# Changing an antibody against a Massilia DUF4019 protein

The target is a DUF4019 domain-containing protein from Massilia, possibly just one domain of it.

Target sequence: MTMRFAIAVLAASMLVASPARAERASAIHKSQEAAVAWLDLVDSGQYAESWDHAATSFQYAISKPRWSEKVRALRAPLGPVRARRLKWAKYTETLPDLPSGQYVVLEYETRFDNRVSATEKVTPVQDNNGVWKVSSYAID

Starting antibody Fv: VH: EVQLVQSGAEVKKPGESLRISCKGSGYGFTYLQISWVRQMPGKGLEWMGRIIAYASEINYSPSFQGHVTLSADKSISTAYLQWSSLKASDTAIYYCARFLPFNGKPYDSWGQGTLVTVSS VL: DIQMTQSPSSLSASVGDRVTITCRASQSIENYLNWYQQKPGKAPKLLIYAASKLASGVPSRFSGRLSGTDFTLTISSLQPEDFATYYCQQAYSTPRTFGQGTKVEIK

Co-folded model of the target and the binder:
Amino acid sequence: MTMRFAIAVLAASMLVASPARAERASAIHKSQEAAVAWLDLVDSGQYAESWDHAATSFQYAISKPRWSEKVRALRAPLGPVRARRLKWAKYTETLPDLPSGQYVVLEYETRFDNRVSATEKVTPVQDNNGVWKVSSYAID
Amino acid sequence: EVQLVQSGAEVKKPGESLRISCKGSGYGFTYLQISWVRQMPGKGLEWMGRIIAYASEINYSPSFQGHVTLSADKSISTAYLQWSSLKASDTAIYYCARFLPFNGKPYDSWGQGTLVTVSS
Amino acid sequence: DIQMTQSPSSLSASVGDRVTITCRASQSIENYLNWYQQKPGKAPKLLIYAASKLASGVPSRFSGRLSGTDFTLTISSLQPEDFATYYCQQAYSTPRTFGQGTKVEIK
């Protein structure tokens, strides 16, 4: 009885102590799914559609035509993507000059036909409906 | 290019109220954030606070919390800085500035400044 | 609040000199540091963002470096138009604090 109670208490303690970790792990997983889906649009040259599927803060920061022009200038010289690997993910609730929210910063190492290594940063944010959408993109 | 045009210079007495404005033009101003920066005569720059109009979020520096109010009217692309009761120490130049996230190349636009003089 | 300690408060230099200005953050701010130039009677102008990246239109004689919580702005060959006051600003957290400024005077 004491052993079963002790196990139940430890499990309850782990569950209580684990909700924040489980929530972050779920956020990182869902944000990676959102980033991959969004990057598929960019990789296939669907720049206007990538804007349509971006977070509200992304859309407010740049117009659809200007985004299409900017991302074409960034990506066209690089050629097709050949490999993309997630290097790290960081959960945060604040970023400079963005509203408070749930963010995941994803950094990829990406190989293109015309560039052996580039760093891509993709930052999904969770919207009011619990849907993850890309709020920013940068490539070095 | 985004331009920020501030209201003209003001001469006030202690205890009076004042609202100064920052009107933006260019894409997305009504949905972006505006920061306010104070520069007292002969002194450096002090960040006062920011308003993120599209998110209804306002952040104040602790030094200015309760002393000033930030607001915006998105329909006319205008941000405001307001005092309910001015002090002589409010004599300064006030700049509005637009800051953008670091995840891309920033757009950084500053207003021309508004001189506020508070004297008896 | 994150304090930014900037030094020197002023300096005099000749055209062509290498000038270095430093800022130290009171805690880690990663690379969220900006450098601004302000000329008398004018609004500040962004020179450097993300500690080391040049803003649009800024001459290549300006550069930024970071090491831990120490940040430097370097002007490799000072020009007459570089007479100004320079400020660092951390953009890591609210409130976004400035250094006290460095006035650069041309001999």
């Amino acid at each position: 009885m004491t052993m079963r109670f002790a196990i139940a208490v430890l499990a309850a303690s782990m569950l209580v102590a684990s909700p924040a970790r489980a929530e972050r792990a779920s956020a990182i997983h869902k944000s990676q799914e959102a980033a991959v889906a969004w990057l598929d649009l960019v990789d296939s040259g669907q720049y206007a559609e990538s804007w349509d599927h971006a977070a509200t803060s992304f859309q407010y920061a740049i117009s659809k035509p200007r985004w299409s022009e900017k991302v074409r200038a960034l990506r066209a010289p690089l050629g097709p993507v050949r490999a993309r690997r997630l290097k790290w993910a960081k959960y945060t609730e604040t970023l400079p000059d963005l509203p408070s929210g749930q963010y995941v910063v994803l950094e990829y190492e990406t190989r293109f036909d015309n560039r052996v290594s580039a760093t891509e940063k993709v930052t999904p944010v969770q919207d009011n409906n619990g849907v993850w959408k890309v709020s920013s993109y940068a490539i070095d | 290019e985004v331009q920020l045009v501030q209201s003209g210079a003001e001469v006030k007495k202690p205890g009076e109220s004042l609202r100064i404005s920052c009107k933006g033009s260019g894409y997305g101003f009504t949905y972006l954030q505006i920061s306010w920066v104070r520069q007292m005569p002969g002194k450096g720059l002090e960040w006062m606070g920011r308003i993120i109009a599209y998110a209804s979020e306002i952040n104040y520096s602790p030094s200015f919390q309760g002393h000033v109010t930030l607001s915006a009217d998105k329909s006319i692309s205008t941000a405001y800085l307001q005092w309910s009761s001015l002090k002589a120490s409010d004599t300064a130049i006030y700049y509005c500035a637009r800051f953008l996230p670091f995840n891309g190349k920033p757009y950084d636009s500053w207003g021309q400044g508004t001189l506020v003089t508070v004297s008896s | 609040d994150i304090q930014m300690t900037q030094s020197p408060s002023s300096l005099s230099a000749s055209v062509g000199d290498r000038v270095t200005i430093t800022c130290r953050a009171s805690q880690s701010i990663e690379n969220y540091l900006n450098w601004y130039q302000q000329k008398p009677g004018k609004a500040p102008k962004l020179l450097i963002y993300a500690a080391s990246k040049l803003a649009s239109g800024v001459p290549s004689r300006f550069s930024g470096r970071l090491s831990g919580t120490d940040f430097t702005l370097t002007i490799s060959s000072l020009q007459p138009e570089d007479f100004a006051t320079y400020y660092c600003q951390q953009a890591y957290s609210t409130p976004r604090t400035f250094g006290q400024g460095t006035k650069v005077e041309i001999k």

The site spans a helical region around target Y60 and W67, a loop from T94 to S100, and strand residues including Y137. Antibody residues are marked heavy or light and numbered sequentially along each chain.

Nothing here is measured in a lab: all structures and outcomes are computed. Each round changes the best design so far, called the parent.

## Round 1

The starting antibody has no reliable pose, so heavy F102 and light Y92 have no assignable contacts. If I introduce heavy F102S and light Y92D, does binding go down?

Prediction: Yes, it drops, and the parent stays. The variant also lacks a reliable pose, so contacts cannot explain the loss.

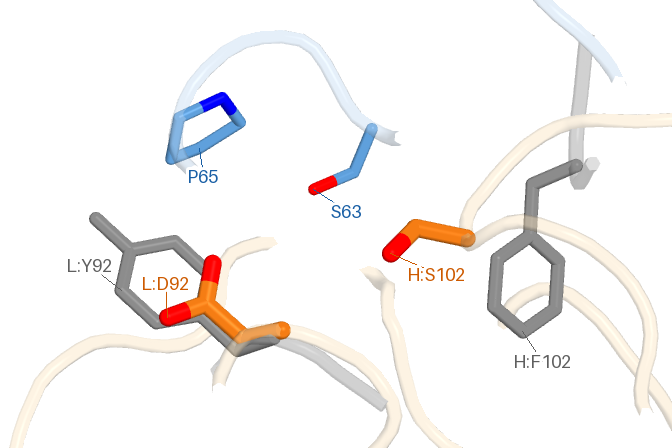
Heavy F102S and light Y92D with target S63 and P65, the old binder overlaid on the new pose (old side chains gray, new orange, target blue). Each close-up shows one of several predicted models, with close polar atoms joined by dashes; some don't hold up in repeat predictions, and the text doesn't count them.

## Round 2

Heavy Y31, in CDR-H1, likewise has no assignable partner. Does heavy Y31G damage the interface?

Prediction: No, it likely benefits binding, and is kept. A pose emerges in which heavy G31 grazes target Y60. Removing the ring may let the loop approach the helix.

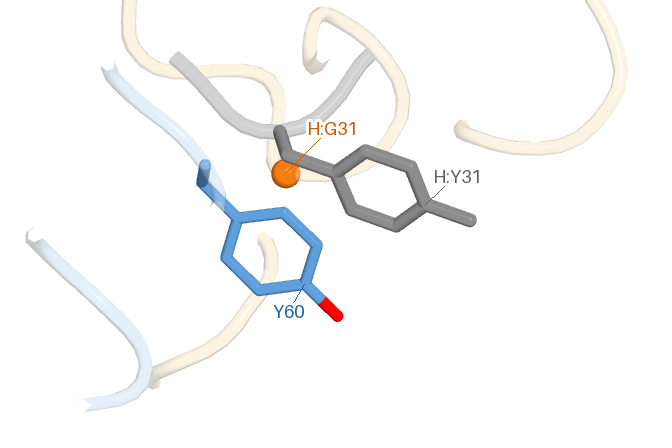
Heavy Y31G with target Y60.

## Round 3

Heavy Y27 rests against target I62 and S63, heavy R50 hydrogen-bonds to the target L98 backbone, and light Y92 brushes target P96. What is the expected outcome of heavy Y27N, heavy R50M and light Y92F?

Prediction: Probably much diminished binding, so the parent stays. The pose becomes uncertain. Asparagine offers less packing surface and methionine cannot donate arginine's hydrogen bond; either could contribute.

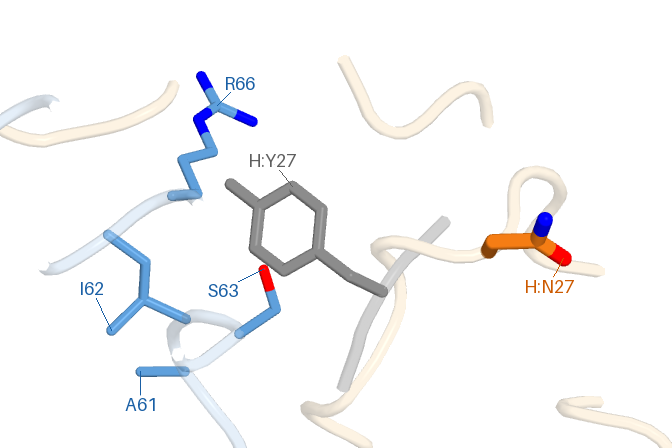
Heavy Y27N with target A61, I62, S63 and R66, the variant overlaid on the parent's pose.

## Round 4

Heavy A55 lies against target P99, heavy R98 hydrogen-bonds to the target Y60 backbone, and heavy N103 skims target Y137 and A138. With heavy A55L, R98Y and N103H, is binding stronger or weaker?

Prediction: Much weaker, and the changes are dropped. No dependable pose remains. Crowding at target P99 or loss of the arginine's bond is plausible, but neither is isolated.

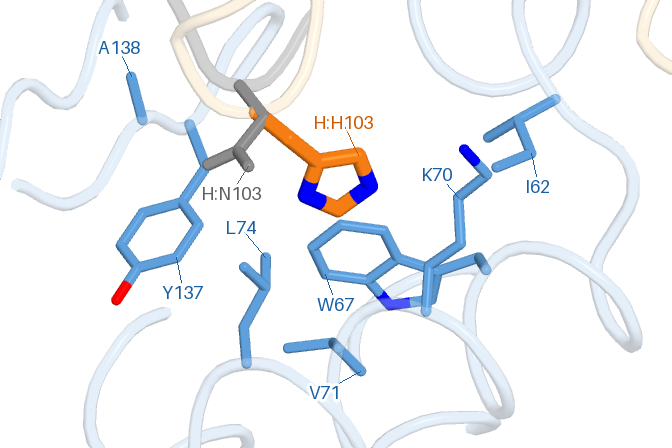
Heavy N103H with target W67, K70, L74, Y137 and A138.

## Round 5

Heavy I52, in CDR-H2, packs against target P99. If I order the heavy I52L variant, should I expect better or worse binding than the parent's?

Prediction: Far worse, so isoleucine stays. This change alone unsettles the pose. Leucine is the same size but branches farther from the backbone, suggesting that shape matters beside the proline.

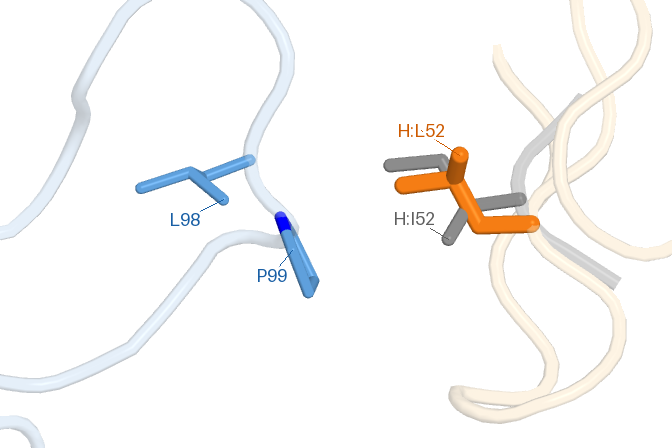
Heavy I52L with target L98 and P99.

## Round 6

Heavy Y54 contacts target T56, S57, Y60 and P99, while heavy F102 contacts target F58, I62, W67 and K70. How do heavy Y54F and F102N alter the interaction?

Prediction: It is diminished, and the parent stays. The variant cannot be placed reliably. Asparagine may suit this largely nonpolar patch poorly, though the missing tyrosine hydroxyl could also matter.

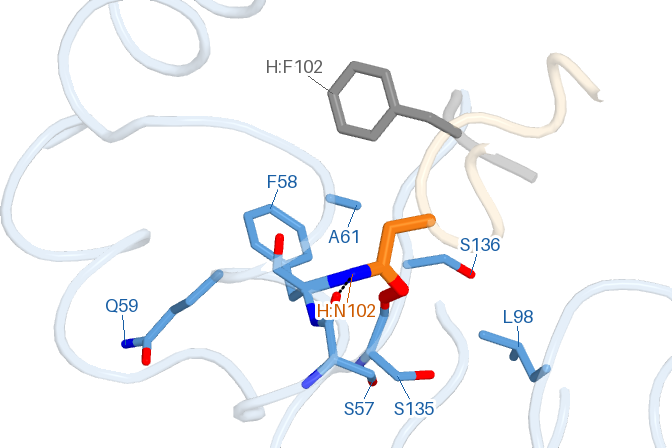
Heavy F102N with target F58, A61, L98 and S136.

## Round 7

Heavy N103 only skims target Y137 and A138; heavy Y107 and light T94 have no steady partners. If I introduce heavy N103L, heavy Y107E and light T94R, does binding go down?

Prediction: No, it goes up, and all three are kept. Heavy L103 nestles against target W67, L74 and Y137, and bonds backbone to backbone with Y137. Light R94 brushes target L95, P96 and S100, while heavy E107 has no steady contact. Leucine's hydrophobic fit is a likely, though unisolated, contributor.

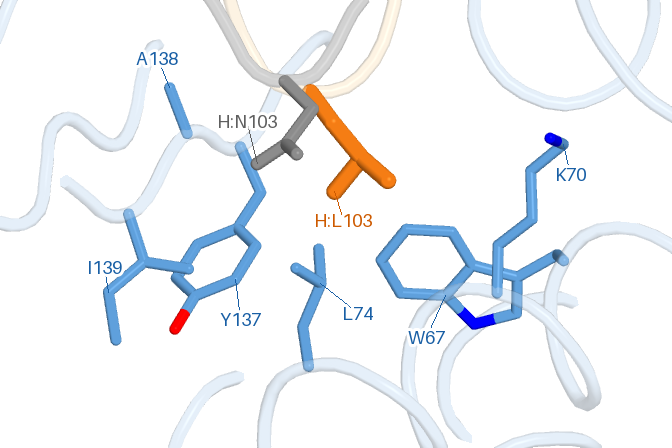
Heavy N103L with target W67, K70, L74 and Y137.

## Round 8

Heavy F99 grazes target D97, and light Y32 makes no lasting contact. Do heavy F99Y and light Y32E damage the interface?

Prediction: No, they likely benefit binding, and both carry forward. Heavy Y99 packs against target D97, heavy F102 gains target A61, and light E32 finds no steady partner. Tyrosine's more polar ring may suit the aspartate better.

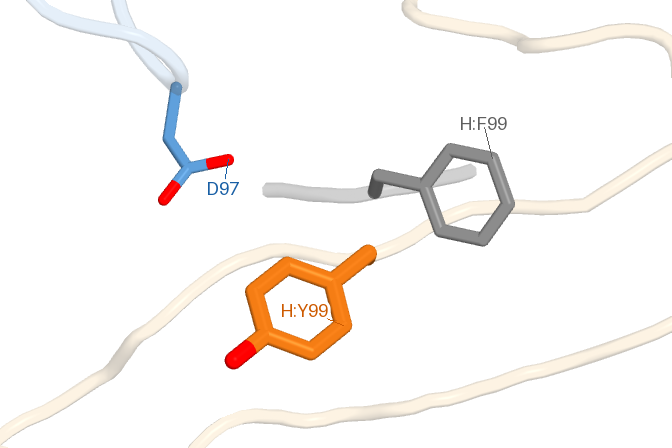
Heavy F99Y with target D97.

## Round 9

Heavy G31 now bonds backbone to backbone with target Y60. Heavy Q33 hydrogen-bonds to the target D97 backbone, and heavy E57 touches target P99 and hydrogen-bonds to the backbone and side chain of S100. What is the expected outcome of heavy G31Y, Q33R and E57H?

Prediction: Probably much diminished binding, so none is kept. The pose loses definition. Restoring the tyrosine reverses round 2, and the other changes may disrupt bonds to the target loop.

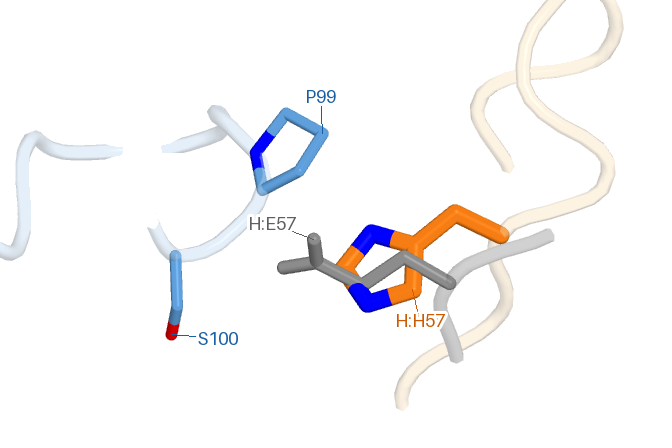
Heavy E57H with target P99 and S100.

## Round 10

Heavy G31 has its backbone bond to target Y60. Heavy L103 contacts target W67, K70, L74 and Y137, with a backbone bond to the last. With heavy G31A and L103W, is binding stronger or weaker?

Prediction: Much weaker, and the parent stays. Heavy A31 leans on target Y60 without the bond. Heavy W103 keeps target W67 and K70 but trades L74 and Y137 for F58, A61 and I62. Added bulk may displace both backbone bonds.

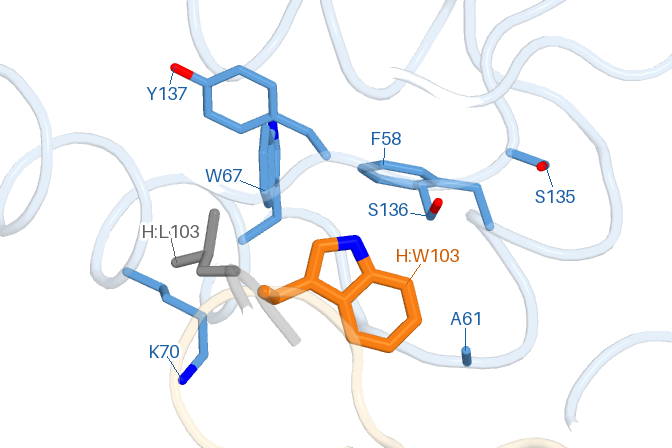
Heavy L103W with target F58, A61, W67, K70 and Y137.

## Round 11

Heavy Q33 bonds to the target D97 backbone, light E32 has no steady partner, and light Y92 brushes target P96. Should I expect heavy Q33W with light E32Y and Y92L to bind better or worse than the parent?

Prediction: Better, and all three carry forward. Heavy W33 spans target S57, Y60, A61, L98 and P99. The restored light Y32 packs against target P96, which light L92 only brushes. Heavy G28, T30 and Y54 gain contacts around the helical region, while heavy R50, Y54 and A55 lose some with the loop. Broader aromatic packing may outweigh those losses.

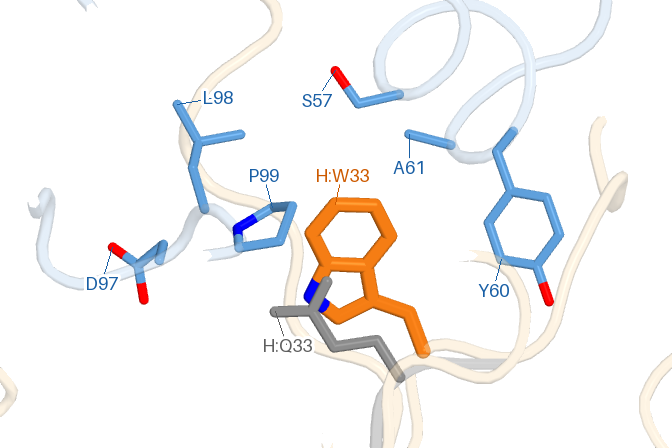
Heavy Q33W with target S57, Y60, A61, D97, L98 and P99.

## Round 12

In CDR-H3, heavy P101 touches target D97. Heavy F102 contacts target A61, D97, L98 and S136, and its backbone bonds to S136 and Y137. How do heavy P101I and F102I alter the interaction?

Prediction: It is enhanced, and both are kept. The pose shifts: heavy I101 stays against target D97, heavy I102 meets target I62 and K70, and heavy Y27 moves from target P65, R66 and E69 to Q59, A61 and I62. Replacing proline may let the loop settle differently.

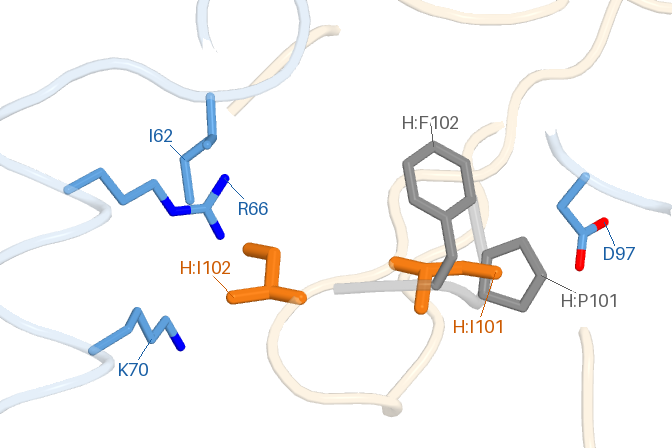
Heavy F102I and P101I with target I62, R66, K70 and D97, the old binder overlaid on the new pose.

## Round 13

Heavy L100 rests on target A61; heavy D108 and light P95 have no steady partners. If I introduce heavy L100V, heavy D108E and light P95I, does binding go down?

Prediction: No, it goes up, and all three are kept. Heavy V100 only grazes target A61, and the other two still lack steady contacts. Light R94 gains a hydrogen bond to target S100 and light R96 a salt bridge to target D97, while some packing on target A61 and V71 disappears. The benefit may be indirect, through loop positioning.

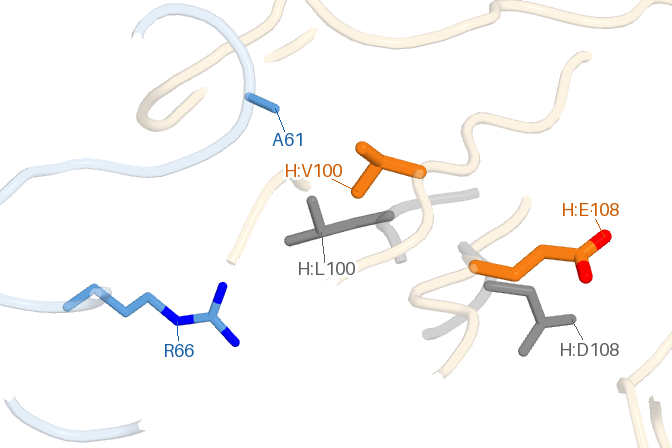
Heavy L100V and D108E with target A61 and R66.

## Round 14

Heavy E57 contacts target P99 and S100, bonding to the serine's backbone and side chain. Heavy I101 touches target D97, and heavy L103 touches target W67, K70, L74 and Y137. Do heavy E57D, I101Y and L103F damage the interface?

Prediction: Yes, binding likely suffers badly, and the parent stays. Heavy D57 keeps target P99 but only the backbone bond to S100. Heavy Y101 retains target D97, heavy F103 loses target Y137, and heavy I102 loses target K70. Aspartate may be too short and phenylalanine too bulky, though their effects are not separated.

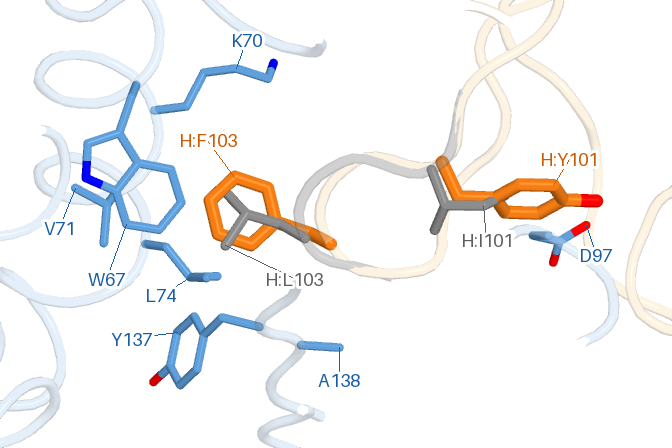
Heavy L103F and I101Y with target W67, K70, L74, D97 and Y137.

## The best design

The round 13 design has a confidently modelled interface and is predicted to bind far better than the start. It carries heavy Y31G, Q33W, F99Y, L100V, P101I, F102I, N103L, Y107E and D108E, plus light Y92L, T94R and P95I.

Final sequence: VH: EVQLVQSGAEVKKPGESLRISCKGSGYGFTGLWISWVRQMPGKGLEWMGRIIAYASEINYSPSFQGHVTLSADKSISTAYLQWSSLKASDTAIYYCARYVIILGKPEESWGQGTLVTVSS VL: DIQMTQSPSSLSASVGDRVTITCRASQSIENYLNWYQQKPGKAPKLLIYAASKLASGVPSRFSGRLSGTDFTLTISSLQPEDFATYYCQQALSRIRTFGQGTKVEIK

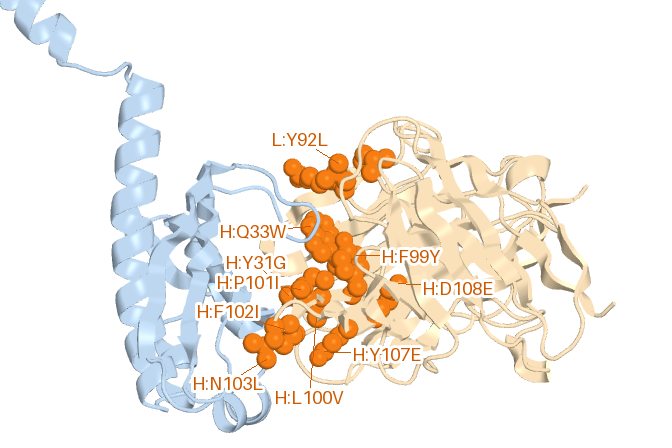
The final complex, target pale blue and binder pale orange, with side chains that differ from the start as orange spheres.

## What this target wants

At the target loop, the predictions favor close packing around P99 by heavy W33, I52, Y54 and A55, with light Y32 on P96 and heavy Y99 and I101 on D97. Long polar side chains complete this grip: heavy E57 and light R94 bond to target S100, heavy R50 to the P96 backbone, and light R96 pairs with D97.

At the helices, they favor glycine at heavy 31, tyrosine at heavy 27, and medium aliphatic residues at heavy 102 and 103, against target I62, W67, K70 and L74. In the final model, heavy E107 forms salt bridges with target R66 and K70, and light K53 with target D140.

The predictions disfavor leucine at heavy 52 and tyrosine at heavy 31, both compared through single changes. More tentatively, since these appear only in combinations, they argue against aromatic rings at heavy 103, small polar residues at heavy 102, and replacing heavy E57.